# Side-chain substitutions in a minibinder against a Flavobacterium TNase-like protein

Target, a TNase-like domain-containing protein from Flavobacterium: MKKIIITLIFVLFSAKSIAQDQYKGKVVKILENNVILIKDKKNKLHKVYLAGVKTPSIKQLFYKETNEFLSKEYLNLEVLVRVNSRESNKVYAWLMYGDNKSVYEDLIANGLAWINEKQLRNGFVDQIQYYAKTDKKGIWSLEDKNNPALNNVK

Starting minibinder, 70 residues: MYLQFNGRFYYYDPKTKKVYMSGNFGKPYSLEEALAIMKERLKRIKNEKDRRDFADFIERFRSYVEKAQQ

Co-folded model of the target and the binder:
């Protein structure tokens, strides 16, 4: 009986949710290191949270450096916004640009962010972060007690 | 081994014999597929020195992967 009826209902619900999973827009402001304001092609503003990473907060070392990097590299840049999840009032998204370049990969590689394991789990990104640590990039140049990525472990 | 060129990362996993590239969320490629993608990127580079540097990188990456398959 059964499963056919359930399948039809499921298909109806699934079809509705696809409409806004990705779009192109311009980075118009860095609100916080992990919070980006995007203007889409219809001039609508979207507030997105960077998926896959954690960044230094305003009171942590490398906050300013991360902010300067984000501003220098991405302000006024056209990006492809790929929505990862919608949680309460927050939209977490991947920002892609150029020919398959990724904001989160750039940040990790430069030691300006670290992997958010709740949102990003694959061995490829682990390798990028491993080399950032080995090369003592950004936050990985700090003593452990001062490293934003390690302060939350205590 | 993981290599970087112009903001993109390339990694070969000898256990799975797959290549991984930036911007693909861990999607695996064969070496042949990865080389084809890199060669298409090469065509879009207008600066002659940058194009030569990337062509050298592609050959270095191919050699690395082929050596790792032995």

The site on the target has three parts. A largely hydrophobic helical surface, formed by A109, F124, Q127, I128 and Y131, meets binder residues Y2, F9, Y11 and Y20. A polar stretch, running from the D99–S102 loop to E105, faces binder R8, R41, R44 and the S22–N24 loop segment. Target strand residues R82, W94 and M96 form a patch for binder F25.

All structures here are computed, and every effect on binding is an estimate that no experiment has tested. Each step makes one substitution in the best design so far, and only improvements are carried forward.

## Phenylalanines against the helices and strands

Step 1, F9→L, gives a design expected to be a weaker binder. F9 projects from the binder's second strand against target E105, A109, F124 and I128. With leucine, the complex cannot be modelled reliably. Leucine is hydrophobic too, but it is smaller and lacks the flat ring that probably spans these residues.

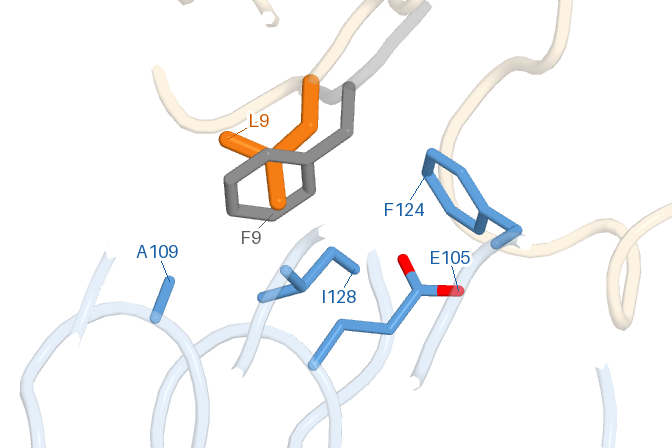
F9→L near target E105, A109, F124 and I128, with the old side chain in gray, the new one in orange and target residues in blue. Each close-up shows one of several predicted models, with close polar atoms joined by dashes; the description keeps to bonds found in a majority of the models.

In step 2, F25→E weakens the modelled interaction. The binder's loop phenylalanine rests on target R82, W94 and M96, whereas the glutamate variant has no dependable placement. Although a carboxylate could in principle pair with R82, this patch seems better served by a ring that covers the tryptophan and methionine.

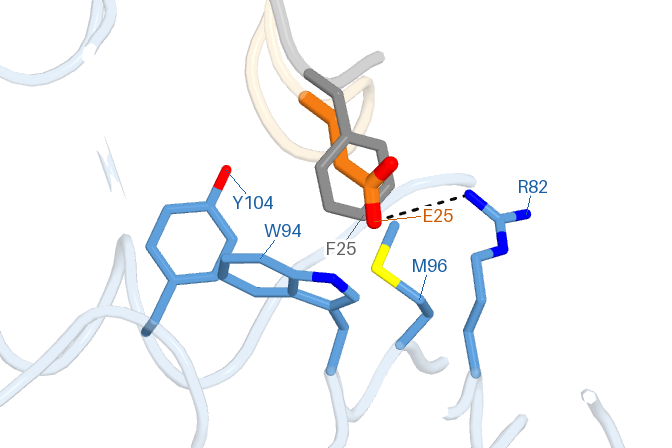
F25→E beside target R82, W94, M96 and Y104.

Step 3 tries F9→M, and predicted binding is weaker. The model gives no clear arrangement to replace the ring's contacts with the target helices. Since both branched leucine and flexible methionine fall short, aromatic shape appears to matter here beyond hydrophobicity alone.

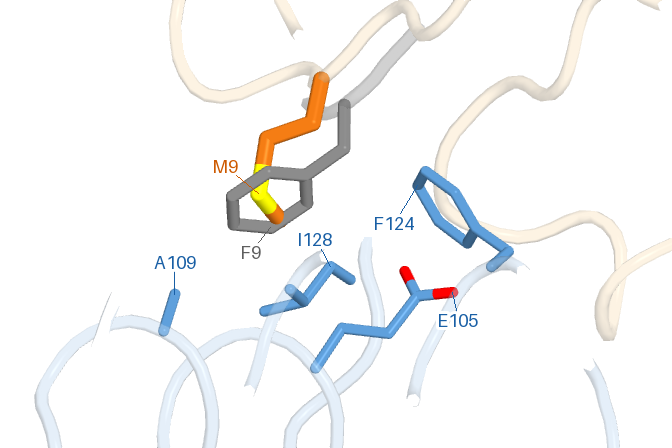
F9→M among target E105, A109, F124 and I128.

## The binder's third strand and adjoining loop

With G23→A in step 4, the modelled interaction is essentially unchanged. Alanine keeps this loop position's backbone hydrogen bond to target E105 and adds contact with N100 and K101, while binder R41 gains a hydrogen bond to target N100. The extra contacts bring no evident advantage, and glycine stays.

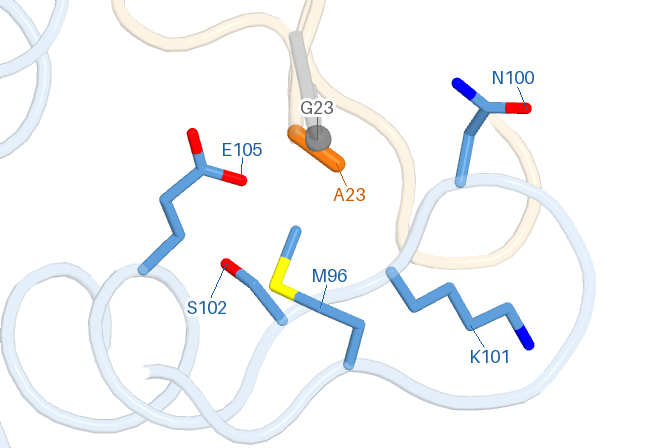
G23→A with target M96, N100, K101, S102 and E105.

The G26→K variant of step 5 is expected to be a weaker binder. Binder G26 only grazes target N122, and the lysine variant cannot be placed with confidence. So faint a contact does not explain the loss, though the loop may depend on backbone angles that glycine adopts most easily.

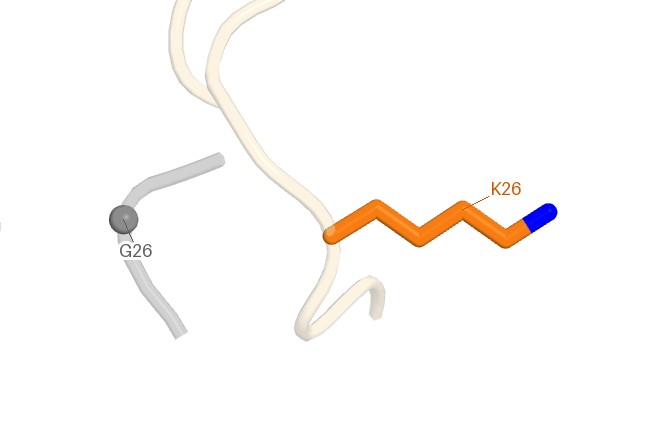
G26→K, with the variant laid onto the earlier design's pose and no target residue close enough to draw.

In step 6, M21→E, the modelled interaction gets weaker. M21, on the binder's third strand, makes marginal contact with target F124, and the glutamate variant's position is uncertain. A charge at the edge of this hydrophobic surface may be costly, because it would give up water with no obvious partner in return.

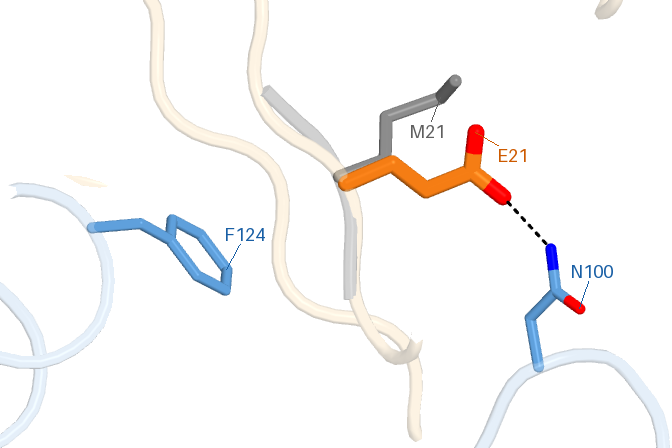
M21→E near target N100 and F124.

## The helical surface at I128 and Y131

Step 7 introduces Y2→W, which is predicted to weaken binding. Y2, in the binder's N-terminal loop, lies against target I128 and Y131. No reliable complex emerges with tryptophan, whose fused rings may be too bulky for the space.

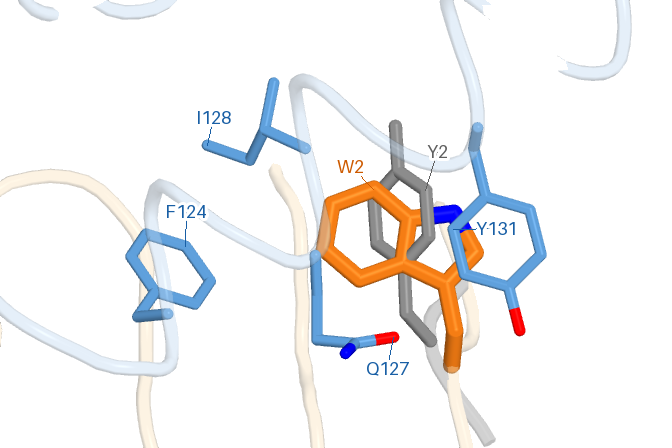
Y2→W facing target F124, Q127, I128 and Y131.

Step 8, Y2→L, gives a design expected to be a stronger binder. Leucine touches target I128 and Y131 just as tyrosine does, and binder R41 gains contact with target N100. With the partners at position 2 unchanged, a plausible reading is that a compact aliphatic side chain fits them more comfortably than an aromatic ring. The L2 variant becomes the best design so far.

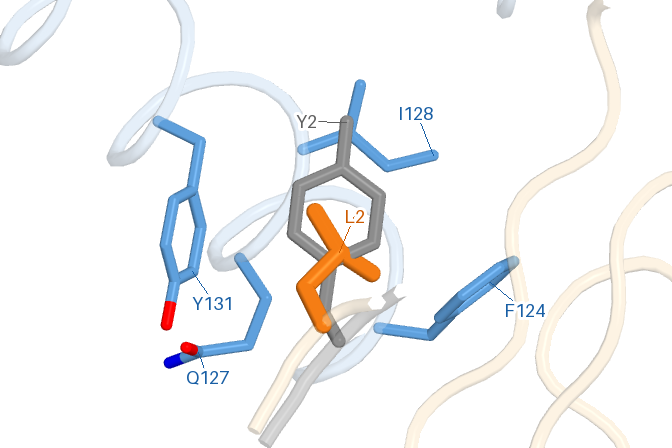
Y2→L facing target F124, Q127, I128 and Y131.

## The polar stretch from D99 to E105

In step 9, S22→W makes the modelled interaction much weaker. The small loop serine forms a hydrogen bond to target E105, while the tryptophan variant has no well-defined binding position. The substitution removes the hydroxyl and probably crowds a place where the binder's loop runs close to the target.

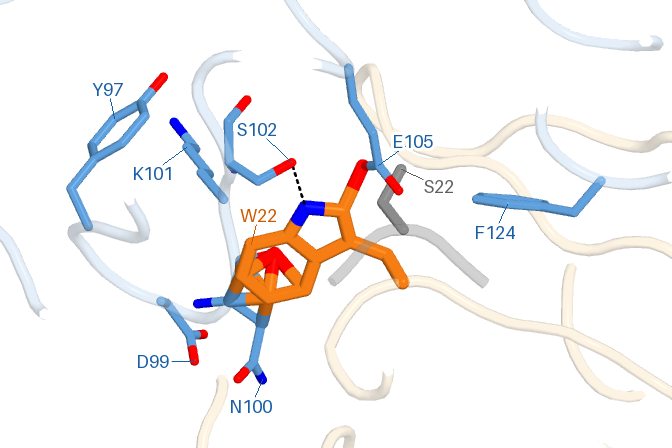
S22→W with target Y97, D99, N100, K101, S102, E105 and F124.

R8→K, in step 10, leaves predicted binding about the same. On the binder's second strand, lysine preserves arginine's salt bridge to target D99 and the hydrogen bond to that residue's backbone, but leans on N100 instead of D99 and K101. Binder F25 loses contact with target Y104, and binder R44 loses its salt bridge to D99. The preserved polar bonds may explain the tolerance, and R8 stays.

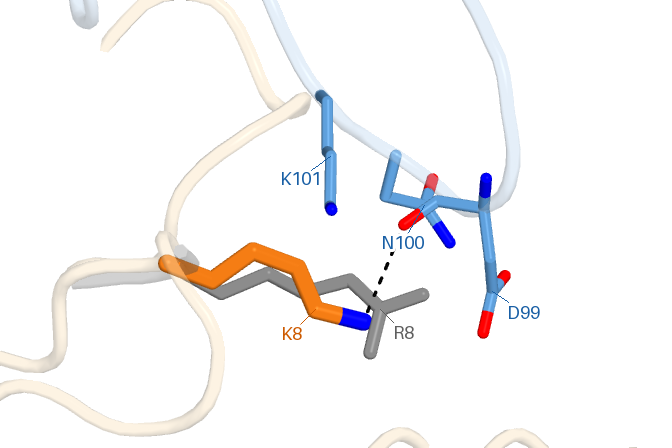
R8→K near target D99, N100 and K101, with the old binder laid onto the new pose.

## The rings around target F124

With Y11→W in step 11, the modelled interaction gets stronger. Tyrosine on the binder's second strand covers target F124 and Q127, and tryptophan keeps both while also reaching G123. Its broader ring probably buries more of the helix surface, which glycine leaves open to a close approach. W11 joins L2 in the best design so far.

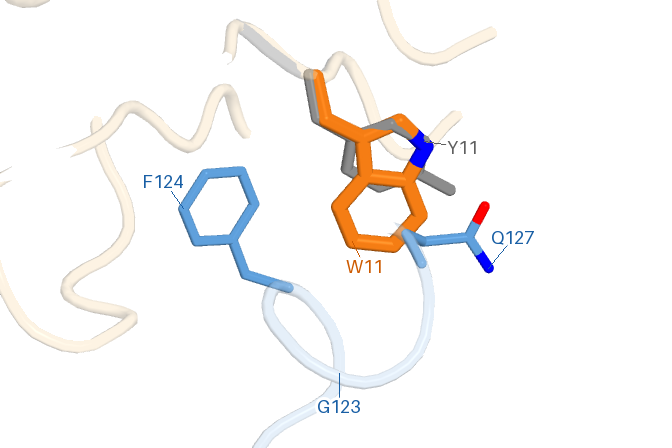
Y11→W against target G123, F124 and Q127.

Step 12, Y20→G, is expected to produce a much weaker binder. Y20 extends from the binder's third strand onto target F124, and without its side chain the model finds no trustworthy complex. Glycine also tends to destabilize strands, so the loss could reflect both missing contact and a less stable binder sheet.

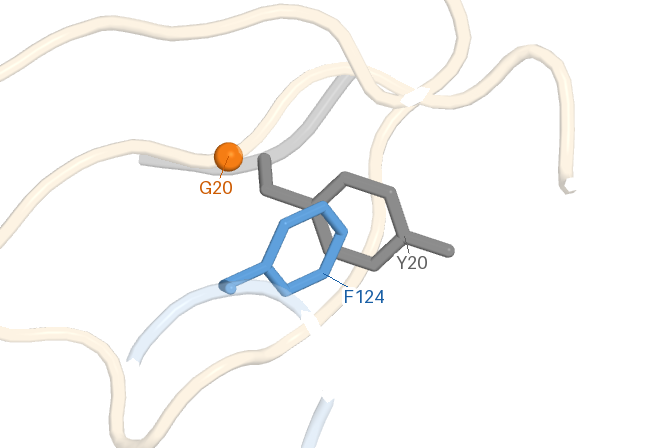
Y20→G beside target F124.

In step 13, Y20→F makes no appreciable difference to the modelled interaction. Phenylalanine maintains the contact with target F124. Together with the glycine result, this suggests that the ring is useful and the hydroxyl dispensable. Y20 is retained.

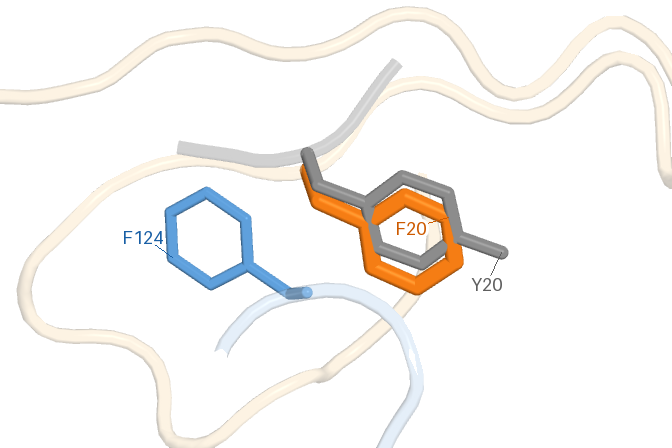
Y20→F beside target F124.

## Side chains facing D99 and I128

Step 14 reverses a charge with R41→D, and the modelled interaction gets weaker. In the best design so far, R41 reaches from the binder's helix to target N100. Aspartate instead puts a negative charge near target D99, making repulsion a likely cause. Binder R8 also loses its hydrogen bond to the D99 backbone, and binder R44 no longer rests against D99.

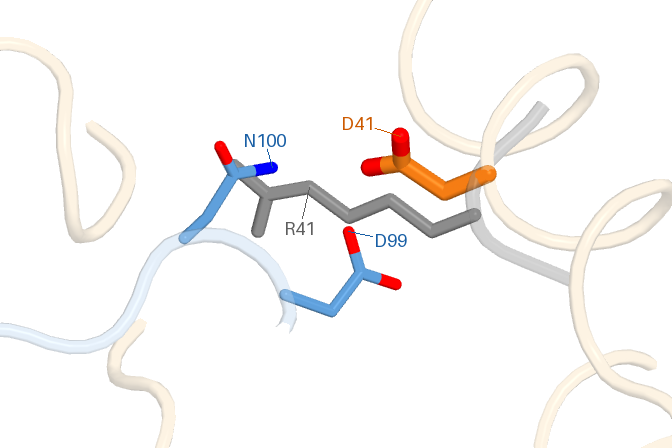
R41→D near target D99 and N100.

The L2→K design of step 15 is expected to be a far weaker binder. Leucine's contacts with target I128 and Y131 disappear, and lysine finds no lasting partner. Binder F9 now reaches target Y131, while binder R44 loses contact with target D99. The charged lysine probably prefers water to this nonpolar surface.

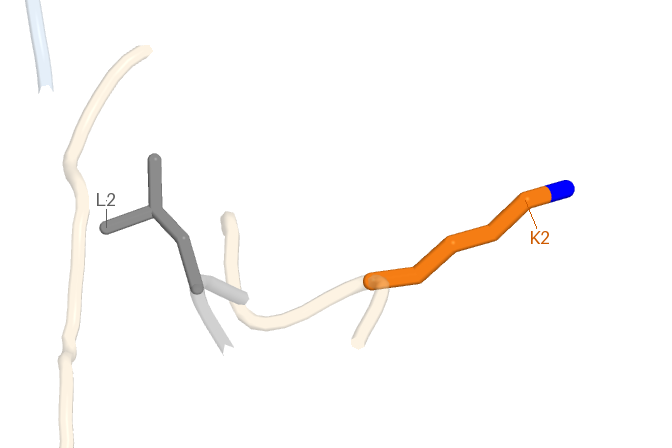
L2→K, with the old binder laid onto the new pose and no target residue close enough to draw.

Step 16 repeats R8→K, now with W11 present, and predicted binding holds roughly level. Lysine again keeps the salt bridge and backbone hydrogen bond to target D99, while its packing shifts from D99 to N100 and K101. Binder L2 adds contacts with target F124 and Q127, and binder R44 loses touch with D99. These rearrangements yield no clear gain, so the substitution is not kept.

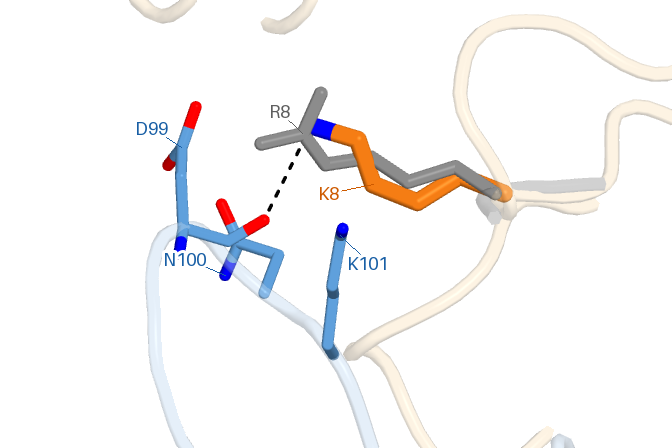
R8→K near target D99, N100 and K101.

In step 17, L2→Y restores the starting residue, and the modelled interaction gets much weaker. Leucine contacts both target I128 and Y131, but tyrosine now contacts only Y131, consistent with a poorer fit for the ring. The penalty is more pronounced than the gain in step 8, which suggests that W11 influences what position 2 can accommodate.

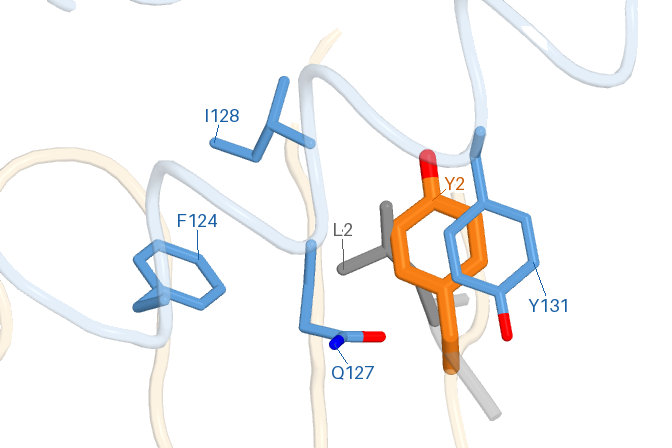
L2→Y facing target F124, Q127, I128 and Y131.

## The target loop at N100 and K101

Step 18 applies G23→A to the design carrying L2 and W11, and the result is expected to be a weaker binder. Here glycine only brushes target N100, S102 and E105, whereas alanine sits against N100 and makes a backbone hydrogen bond to E105. Binder R44 loses contact with target D99, but that also occurs without penalty in step 16. The contacts therefore do not explain why a substitution tolerated in step 4 now carries a cost.

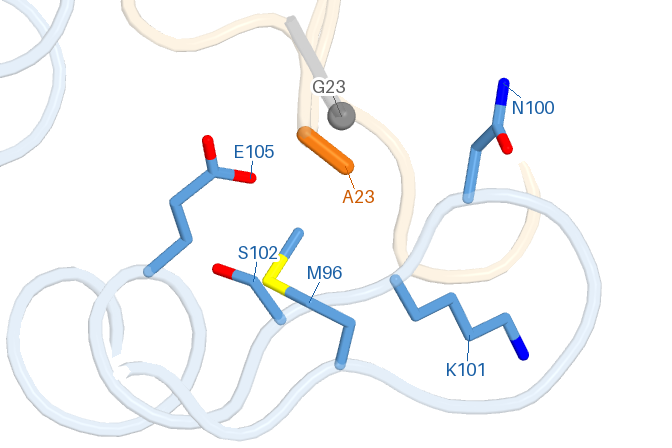
G23→A with target M96, N100, K101, S102 and E105.

In step 19, R8→H strengthens the modelled interaction. Histidine gives up the salt bridge to target D99, but still lies against that residue, keeps the hydrogen bond to its backbone and adds contact with K101. New backbone hydrogen bonds link binder N6 to target K101, and binder S22 and G23 to target N100. Meanwhile, binder R41 and R44 lose packing against N100 and D99, respectively. The shorter side chain may let the binder's loops settle closer to the target loop, and H8 is kept.

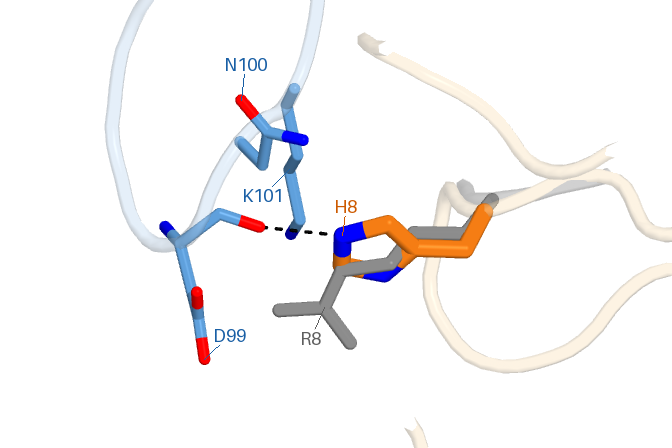
R8→H near target D99, N100 and K101.

## The whole interface

The best design overall carries Y2→L/R8→H/Y11→W. It is expected to be a much stronger binder than the starting design, and its interface is predicted with confidence.

Final sequence: MLLQFNGHFYWYDPKTKKVYMSGNFGKPYSLEEALAIMKERLKRIKNEKDRRDFADFIERFRSYVEKAQQ

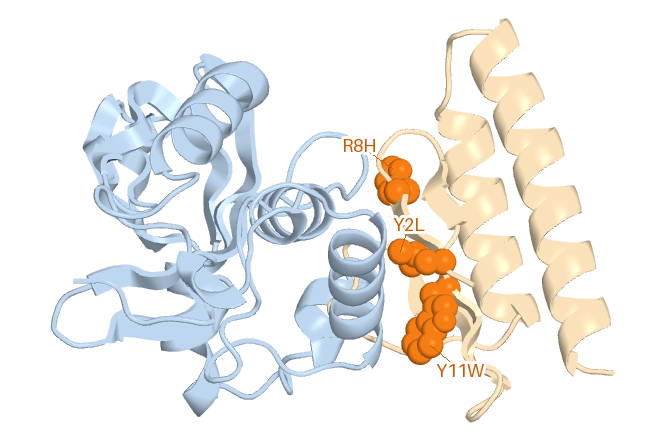
The final complex, with the target in pale blue, the binder in pale orange and the side chains from Y2→L/R8→H/Y11→W as orange spheres.

On the target's helical surface, the predictions favor hydrophobic side chains matched in size to each position. Binder F9, W11 and Y20 gather around target F124, with F9 also meeting A109 and I128, and W11 meeting Q127. Phenylalanine is preferred to leucine or methionine at position 9, and tryptophan to tyrosine at 11, while tyrosine and phenylalanine serve about equally at 20. Against target I128 and Y131, leucine is the best residue tried at binder position 2. Binder F25 supplies a separate aromatic anchor on target R82, W94, M96 and Y104.

Along the polar stretch, the models favor compact residues and backbone hydrogen bonds. Binder S22 and G23 bond to target N100 and E105, binder N6 to K101, and binder H8 to D99. Histidine is preferred to arginine or lysine at position 8, with binder R41 and R44 providing the salt bridges to D99 in the final complex.

The predictions argue against lysine at binder positions 2 and 26, acidic residues at 21, 25 and 41, large rings at 2 and 22, and removal of the ring at 20. Alanine at 23 adds contacts without improving predicted binding, so glycine remains the favored choice there.